Scientist: The target is the thiamine biosynthesis protein ThiS from Clostridia: MEVTIRATGIVRDYFPPGQDRITVRLDRPLTVKEILVEKLGINPDVLMAVLVDGRYRSRDYVLAGGEEITLVPPLGGG

The starting design is a nanobody: EVQLQASGGGLVQAGGSLRLSCAASGSSYLTGVAAWYRQSPGKERELVAKSRHGSTIYADSVKGRFTISNDAAKNTVDLQMNSLKPEDTAVYYCNAYVFIPRSGVPVLDDVWGQGTQVTVSS

Backbone model:
Amino acid sequence: MEVTIRATGIVRDYFPPGQDRITVRLDRPLTVKEILVEKLGINPDVLMAVLVDGRYRSRDYVLAGGEEITLVPPLGGG
Amino acid sequence: EVQLQASGGGLVQAGGSLRLSCAASGSSYLTGVAAWYRQSPGKERELVAKSRHGSTIYADSVKGRFTISNDAAKNTVDLQMNSLKPEDTAVYYCNAYVFIPRSGVPVLDDVWGQGTQVTVSS
């Protein structure tokens, strides 16, 4: 199972240069927080919000595969 | 087909030091989440050190002697091994999360390096 993660603003600095989205393979259902911490090395506290399929969700939202996640930066900079 | 390049192993006397390095290829990027494992003959692979969020976890047997670090500029994860003991003799393996470039969207996955032999003589 796989999910797509999109980043905007300063959160893009955690992604490869020129990229605003990545694909993440899940070997089991994981929370958004688990992916951020365990795979990306991102402190979840740098985010204002998380969207899953366009809806606001907590960082503890469990992903099952096929979702599109948007990581919303804490500042309006971009 | 994406692999980490592990280096820095060798033969050293007890009390000596080695620095292991694990490099991602120039087209892949390390996320900063990485670990070193080791395996002695006849034993299971064990975690030696793990780095995540600037926090680190060490096996009790190496704590205070080994230091894991990430070097974003060199795209490497390193293990500094000091005060080496004969029981540190093992094949050392790195594992790290990387962004793998693909047509379109990069894929985030973990990859392994080839083992590098560390031998500590008394």

With residues numbered sequentially along each chain, not by an antibody scheme, how does it sit?

Colleague: All structures and binding effects here are computed predictions, not measurements. The nanobody gathers around the target's helical stretch from Val37 to Leu40. In CDR1, Thr31 hydrogen-bonds to the backbone of target Lys39, Val33 rests against Lys39 and Leu40, and Tyr29 lies on target Pro16 and Pro17. In CDR2, Lys50 and Arg52 form salt bridges with target Glu38, while His53 bonds to the target backbone from Gly41 to Asn43.

In CDR3, Tyr97 hydrogen-bonds to target Lys39, and Phe99 covers target Phe15, Pro16, Ile22 and Leu40. Binder Val105, Pro106 and Leu108 follow a target strand, the latter two making backbone hydrogen bonds with its Thr23.

Scientist: Would mutating the binder's serine 55 to arginine make binding weaker or stronger?

Colleague: Weaker, the prediction says. Neither side chain keeps a lasting target contact from this CDR2 position. The pose shifts, however, and binder Thr31 and Val33 lose their contacts with target Lys39, so the cost may be indirect. The starting design stays.

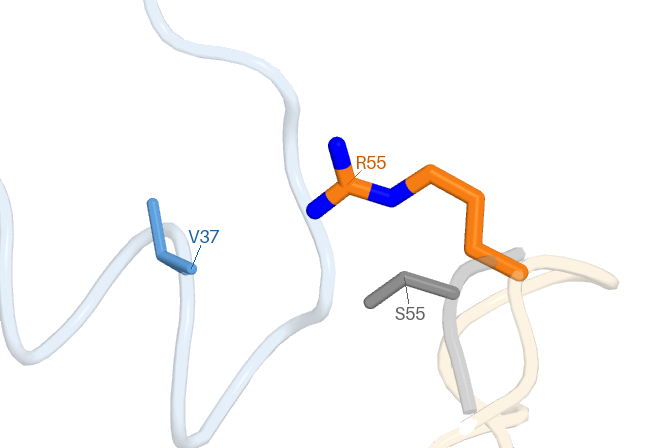
Serine 55 to arginine near target Val37, with the old side chain gray, the new one orange and the target blue. The close-ups each come from a single predicted structure, whose polar contacts are dashed; a bond that most other predictions lack is treated as absent in the text.

Scientist: Which direction does binding move with valine 33 to tyrosine plus valine 107 to glutamine?

Colleague: Downward, as modelled. In CDR1, Tyr33 only grazes target Glu38, where valine sat against Lys39 and Leu40. In CDR3, Gln107 trades a glancing contact with target Thr23 for a hydrogen bond to Glu2. The binder also loses Lys50's salt bridge and Thr31's hydrogen bond. The ring may fit poorly against the helix, but neither mutation is tested alone, and both are dropped.

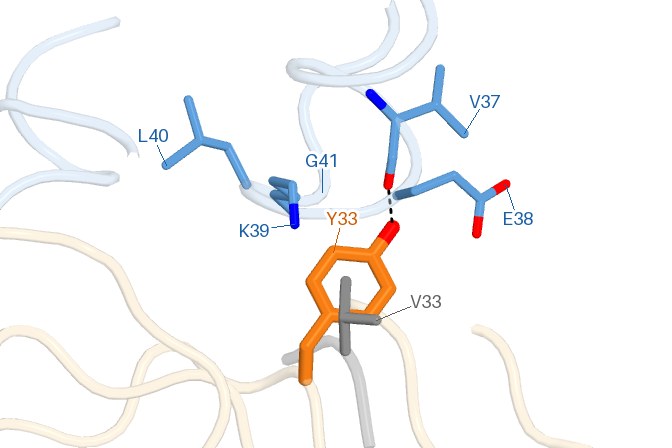
Valine 33 to tyrosine, with target residues Val37 through Gly41.

Scientist: Suppose tyrosine 97 to proline is introduced. What happens to binding?

Colleague: It is predicted to improve. Pro97 gives up the hydrogen bond to target Lys39 but still leans on that residue. Further along CDR3, Leu108 leaves target Ile22 and gains a backbone hydrogen bond with target Arg25. Binder Asp109 also settles against Arg25, and Pro106 against target Pro16. Proline restricts the backbone, which may help the loop lie along the target strand. This becomes the best design so far.

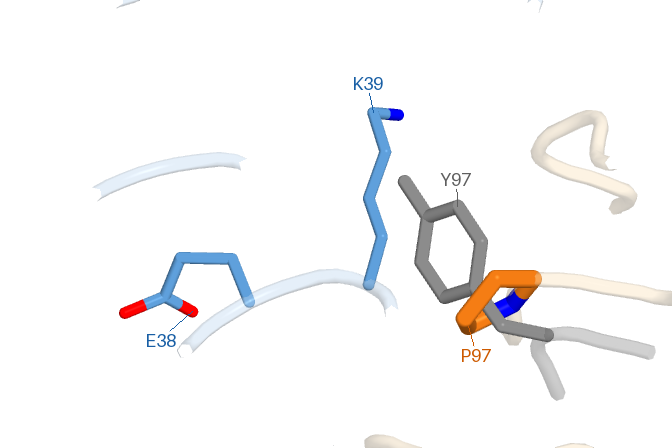
Tyrosine 97 to proline, with target Glu38 and Lys39.

Scientist: Does aspartate 110 to tyrosine improve binding, or is it a liability?

Colleague: It's a large predicted liability. Asp110, in CDR3, forms a salt bridge with target Lys39. Tyrosine instead lies against that lysine and hydrogen-bonds to the backbone of target Glu38. Those contacts seem a poor exchange for a small, charged partner, so aspartate stays.

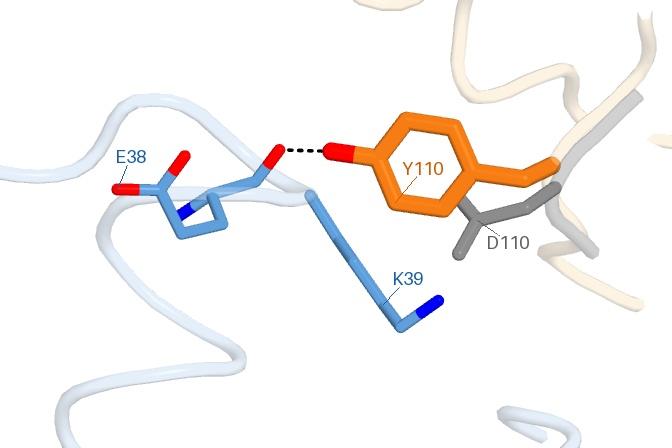
Aspartate 110 to tyrosine, with target Glu38 and Lys39.

Scientist: Would aspartate 109 to asparagine bind more weakly than the best design so far, or more strongly?

Colleague: Probably neither; the predictions are roughly equal. The neutral amide loses the salt bridge to target Arg25 but remains against it, suggesting that this charge pair adds little overall. The mutation isn't kept.

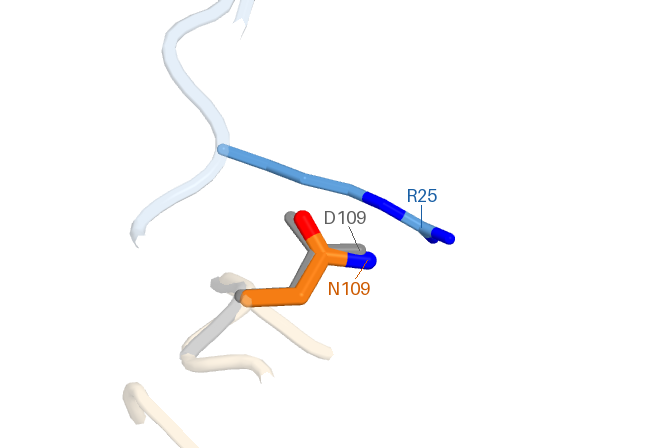
Aspartate 109 to asparagine, with target Arg25.

Scientist: Which way does binding go with valine 33 to tryptophan and arginine 52 to histidine?

Colleague: Downward, by prediction. Trp33 keeps contact with target Glu38 and bonds to its backbone, but loses valine's contact with Lys39. His52 touches target Val37 and Glu38 and bonds to the Val37 backbone, but lacks arginine's salt bridge to Glu38. Binder Thr31 loses its hydrogen bond too. Added bulk, lost charge or both could be responsible, and the pair is set aside.

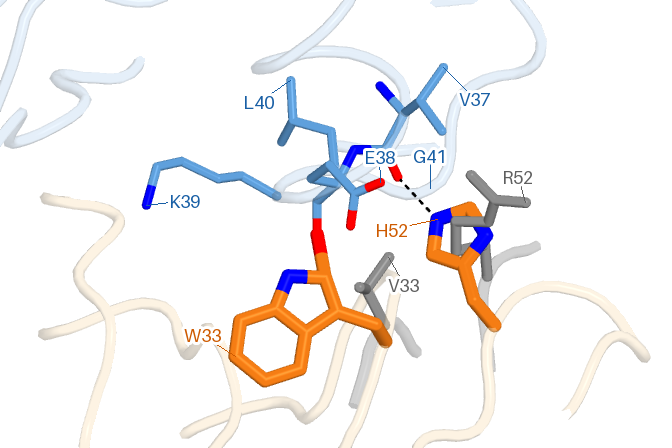
Valine 33 to tryptophan and arginine 52 to histidine, with target Val37 through Gly41.

Scientist: What if we mutate aspartate 110 to tryptophan?

Colleague: Binding is expected to weaken. The indole rests on target Lys39 without replacing the salt bridge, and binder Val33 loses touch with that lysine. Aromatic rings seem unsuitable here, though size can't be the whole story, since the smaller tyrosine fares worse. Aspartate remains.

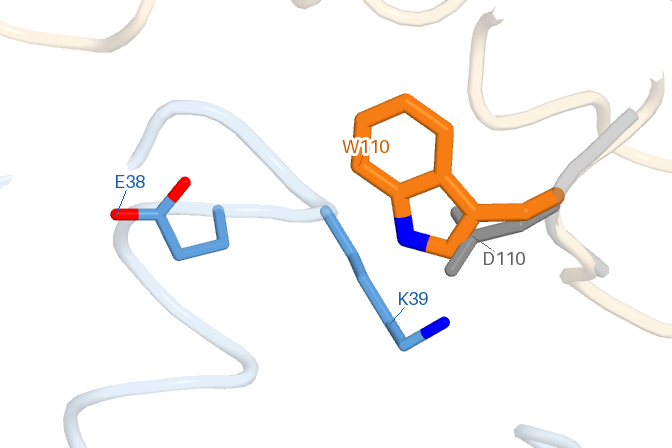
Aspartate 110 to tryptophan, with target Glu38 and Lys39.

Scientist: Is arginine 102 to glutamine a help or a liability?

Colleague: Neither; it's computed to be neutral. Arg102, in CDR3, sits near target Arg25, another positive charge. Glutamine removes that possible repulsion but finds no stable contact of its own, and it isn't adopted.

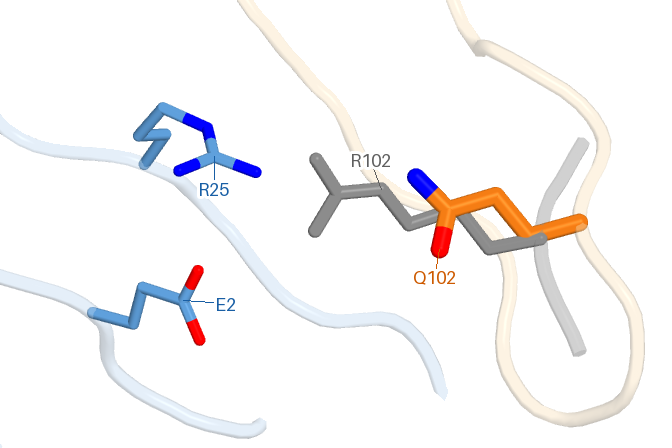
Arginine 102 to glutamine, with target Glu2 and Arg25.

Scientist: Would arginine 102 to asparagine bind more weakly or more strongly?

Colleague: About equally, in the model. The shorter amide also removes the like charge without engaging the target. Binder Thr31 gains contacts with target Lys39 and Leu40, but they bring no evident benefit, so arginine stays.

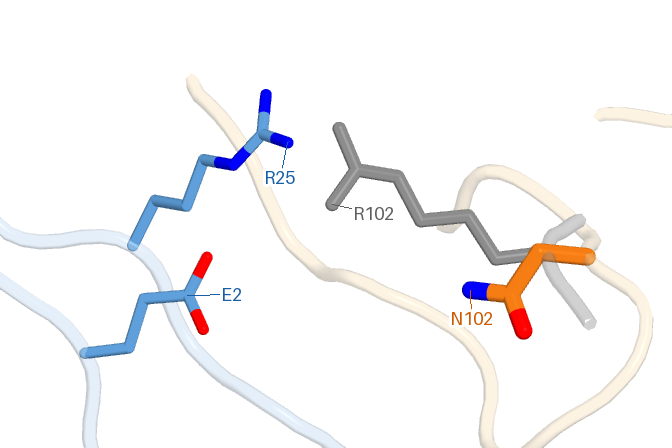
Arginine 102 to asparagine, with target Glu2 and Arg25.

Scientist: Where does binding move with aspartate 110 to serine?

Colleague: Nowhere; the prediction stays flat. Serine's hydroxyl replaces the salt bridge to target Lys39 with a hydrogen bond. A small polar partner apparently suffices, so lost charge alone is unlikely to explain the aromatic results. The best design so far is unchanged.

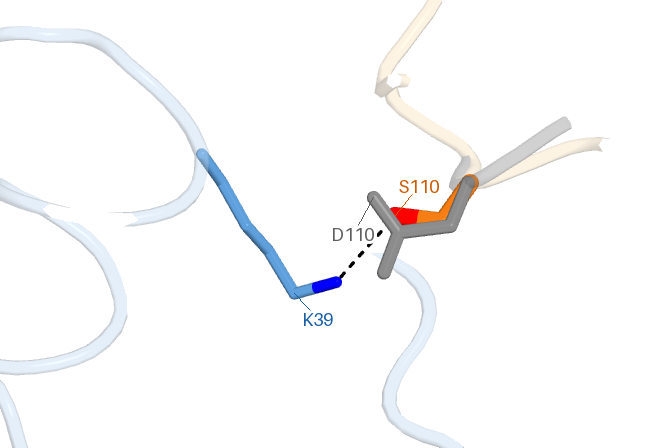
Aspartate 110 to serine, with target Lys39.

Scientist: Suppose we introduce tyrosine 29 to arginine. What happens?

Colleague: Modelled binding improves. This CDR1 position moves its contact from target Pro16 to Pro17. Meanwhile binder Thr31 closes against target Lys39 and Leu40, and His53 against target Ile42. Arginine makes no salt bridge, so the gain may come from how the loops settle, although the same Thr31 contacts also appear in a neutral design. Arg29 joins Pro97 in the best design so far.

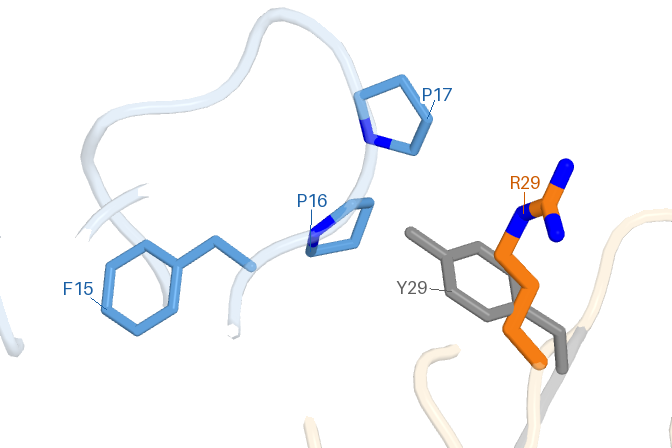
Tyrosine 29 to arginine, with target Phe15, Pro16 and Pro17.

Scientist: Does arginine 102 to glutamate help binding or hurt it?

Colleague: Neither, according to the prediction. Reversing the charge could in principle attract target Arg25, but glutamate forms no persistent contact. Position 102 seems tolerant of positive, neutral and negative side chains, and it keeps its arginine.

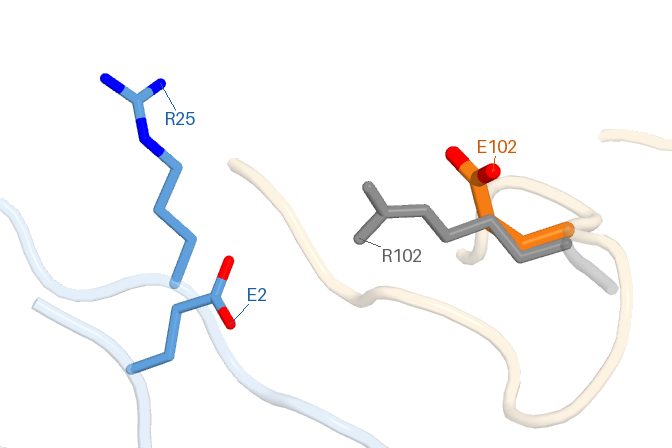
Arginine 102 to glutamate, with target Glu2 and Arg25.

Scientist: Would aspartate 110 to asparagine be weaker or stronger than the best design so far?

Colleague: Roughly equal in predicted binding. Like serine, asparagine hydrogen-bonds to target Lys39 in place of the salt bridge, supporting the idea that a compact polar group is enough. Aspartate is retained.

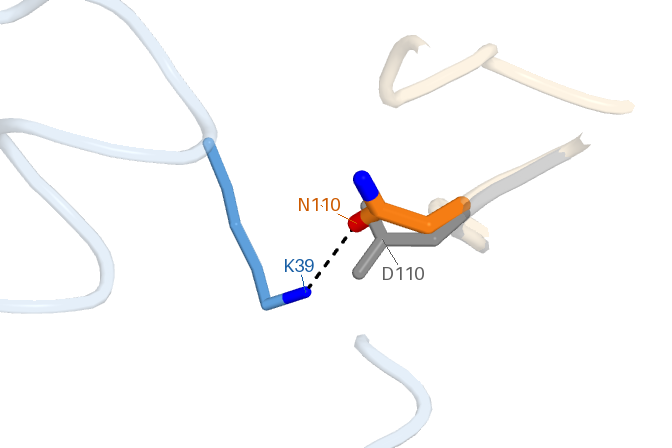
Aspartate 110 to asparagine, with target Lys39.

Scientist: Which direction does arginine 29 to lysine take binding?

Colleague: Computed binding stays level. Lysine keeps the positive charge but loses the contact with target Pro17, so that contact seems dispensable. The charge, or simply the absence of tyrosine, may matter more; the contacts don't settle it. Arg29 carries on.

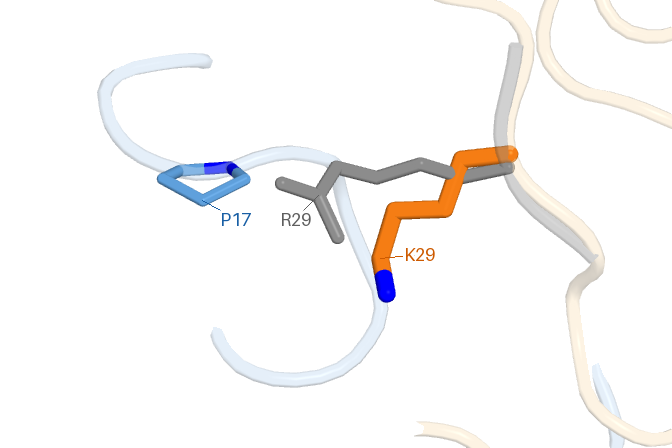
Arginine 29 to lysine, with target Pro17.

Scientist: Suppose threonine 31 to serine and histidine 53 to arginine go in together. What follows?

Colleague: Binding is expected to improve. Ser31 keeps the hydrogen bond to the target's Lys39 backbone while shedding threonine's packing against Lys39 and Leu40. Arg53 stays on target Gly41, leaves Val37, Ile42 and Asn43, and reaches Tyr14 and the Leu40 backbone, where it makes a hydrogen bond. Binder Val33 gains contact with target Leu40, and Arg52 with target Val37. Arginine's reach and serine's smaller size may both help, but their effects can't be separated. Both are carried forward.

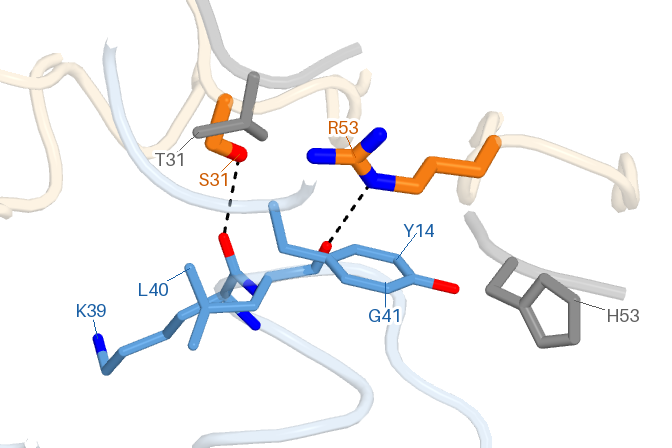
Histidine 53 to arginine and threonine 31 to serine, with the old binder laid onto the new pose beside target Tyr14, Lys39, Leu40 and Gly41.

Scientist: Does proline 97 to valine improve binding, or is it a liability?

Colleague: It's a liability in the model. Valine touches target Lys39 as proline does, and the binder even adds contacts elsewhere, including Leu108 with target Ile22. The contacts don't explain the decline, but it fits the idea that proline's backbone constraint matters. Proline stays.

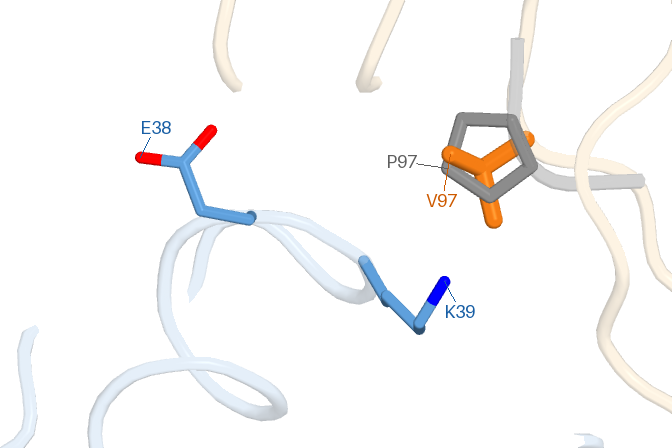
Proline 97 to valine, with target Glu38 and Lys39.

Scientist: Would leucine 108 to tyrosine bind more weakly or more strongly?

Colleague: Far more weakly, by prediction. Tyrosine keeps leucine's backbone bonds to target Thr23 and Arg25 and its contacts with Val24, Lys39 and Leu40. It adds target Ile22 and a hydrogen bond to the Lys39 backbone. But binder Ser31 loses its own bond to that backbone, while Val33 and Arg52 lose contact with target Glu38 and Val37, respectively. The longer side chain may displace CDR1 and CDR2 from the helix. Leucine is kept.

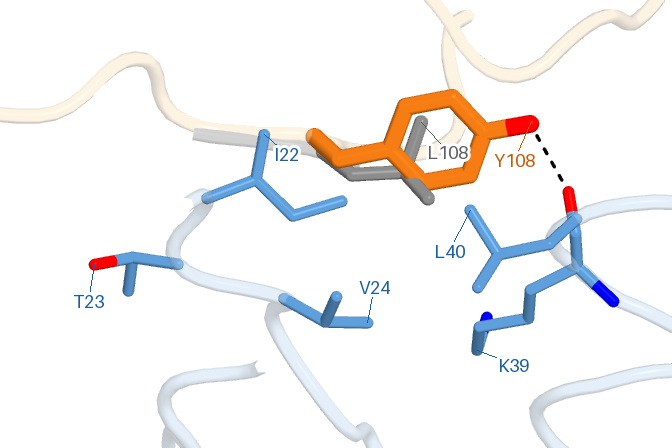
Leucine 108 to tyrosine, with target Ile22, Thr23, Val24, Lys39 and Leu40.

Scientist: Which design is best overall?

Colleague: The one combining tyrosine 29 to arginine, threonine 31 to serine, histidine 53 to arginine and tyrosine 97 to proline. It is predicted to bind far better than the start, with a confidently modelled interface: EVQLQASGGGLVQAGGSLRLSCAASGSSRLSGVAAWYRQSPGKERELVAKSRRGSTIYADSVKGRFTISNDAAKNTVDLQMNSLKPEDTAVYYCNAPVFIPRSGVPVLDDVWGQGTQVTVSS

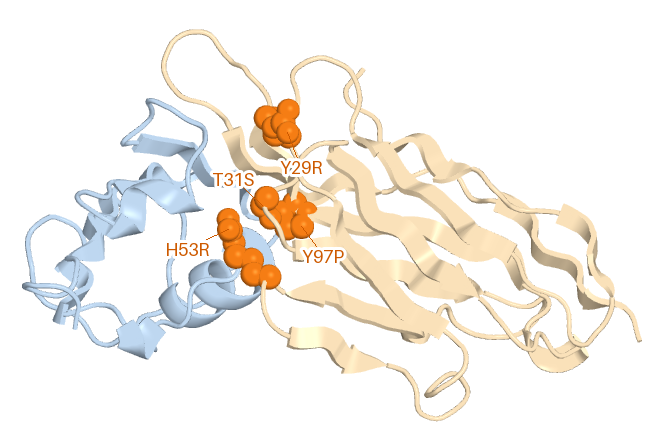
The whole final complex, with the target pale blue, the binder pale orange and side chains that differ from the start as orange spheres.

Scientist: So what does this target want from a binder?

Colleague: The predictions favor holding its helix and strand together. At the helix, positive Lys50 and Arg52 on the binder pair with target Glu38. Target Lys39 is met by a small hydrogen-bonding residue at binder position 31, compact valine at 33, proline at 97 and a small polar residue at 110. Binder Arg53, favored together with Ser31, reaches target Tyr14 and the Leu40 backbone. Along the strand, binder Pro106 and Leu108 supply backbone hydrogen bonds, while Phe99, Val105 and Leu108 provide nonpolar packing, though of these only position 108 is varied.

Arginine or lysine suits binder position 29, and charge matters little at 102 or 109. The predictions argue against aromatics at 110, tyrosine at 108, arginine at 55 and, less certainly, large rings at 33, which appear only in paired mutations. Several designs with weaker predicted binding lose the bond from binder position 31 to the target's Lys39 backbone, so a new contact seems a poor bargain when it costs that one.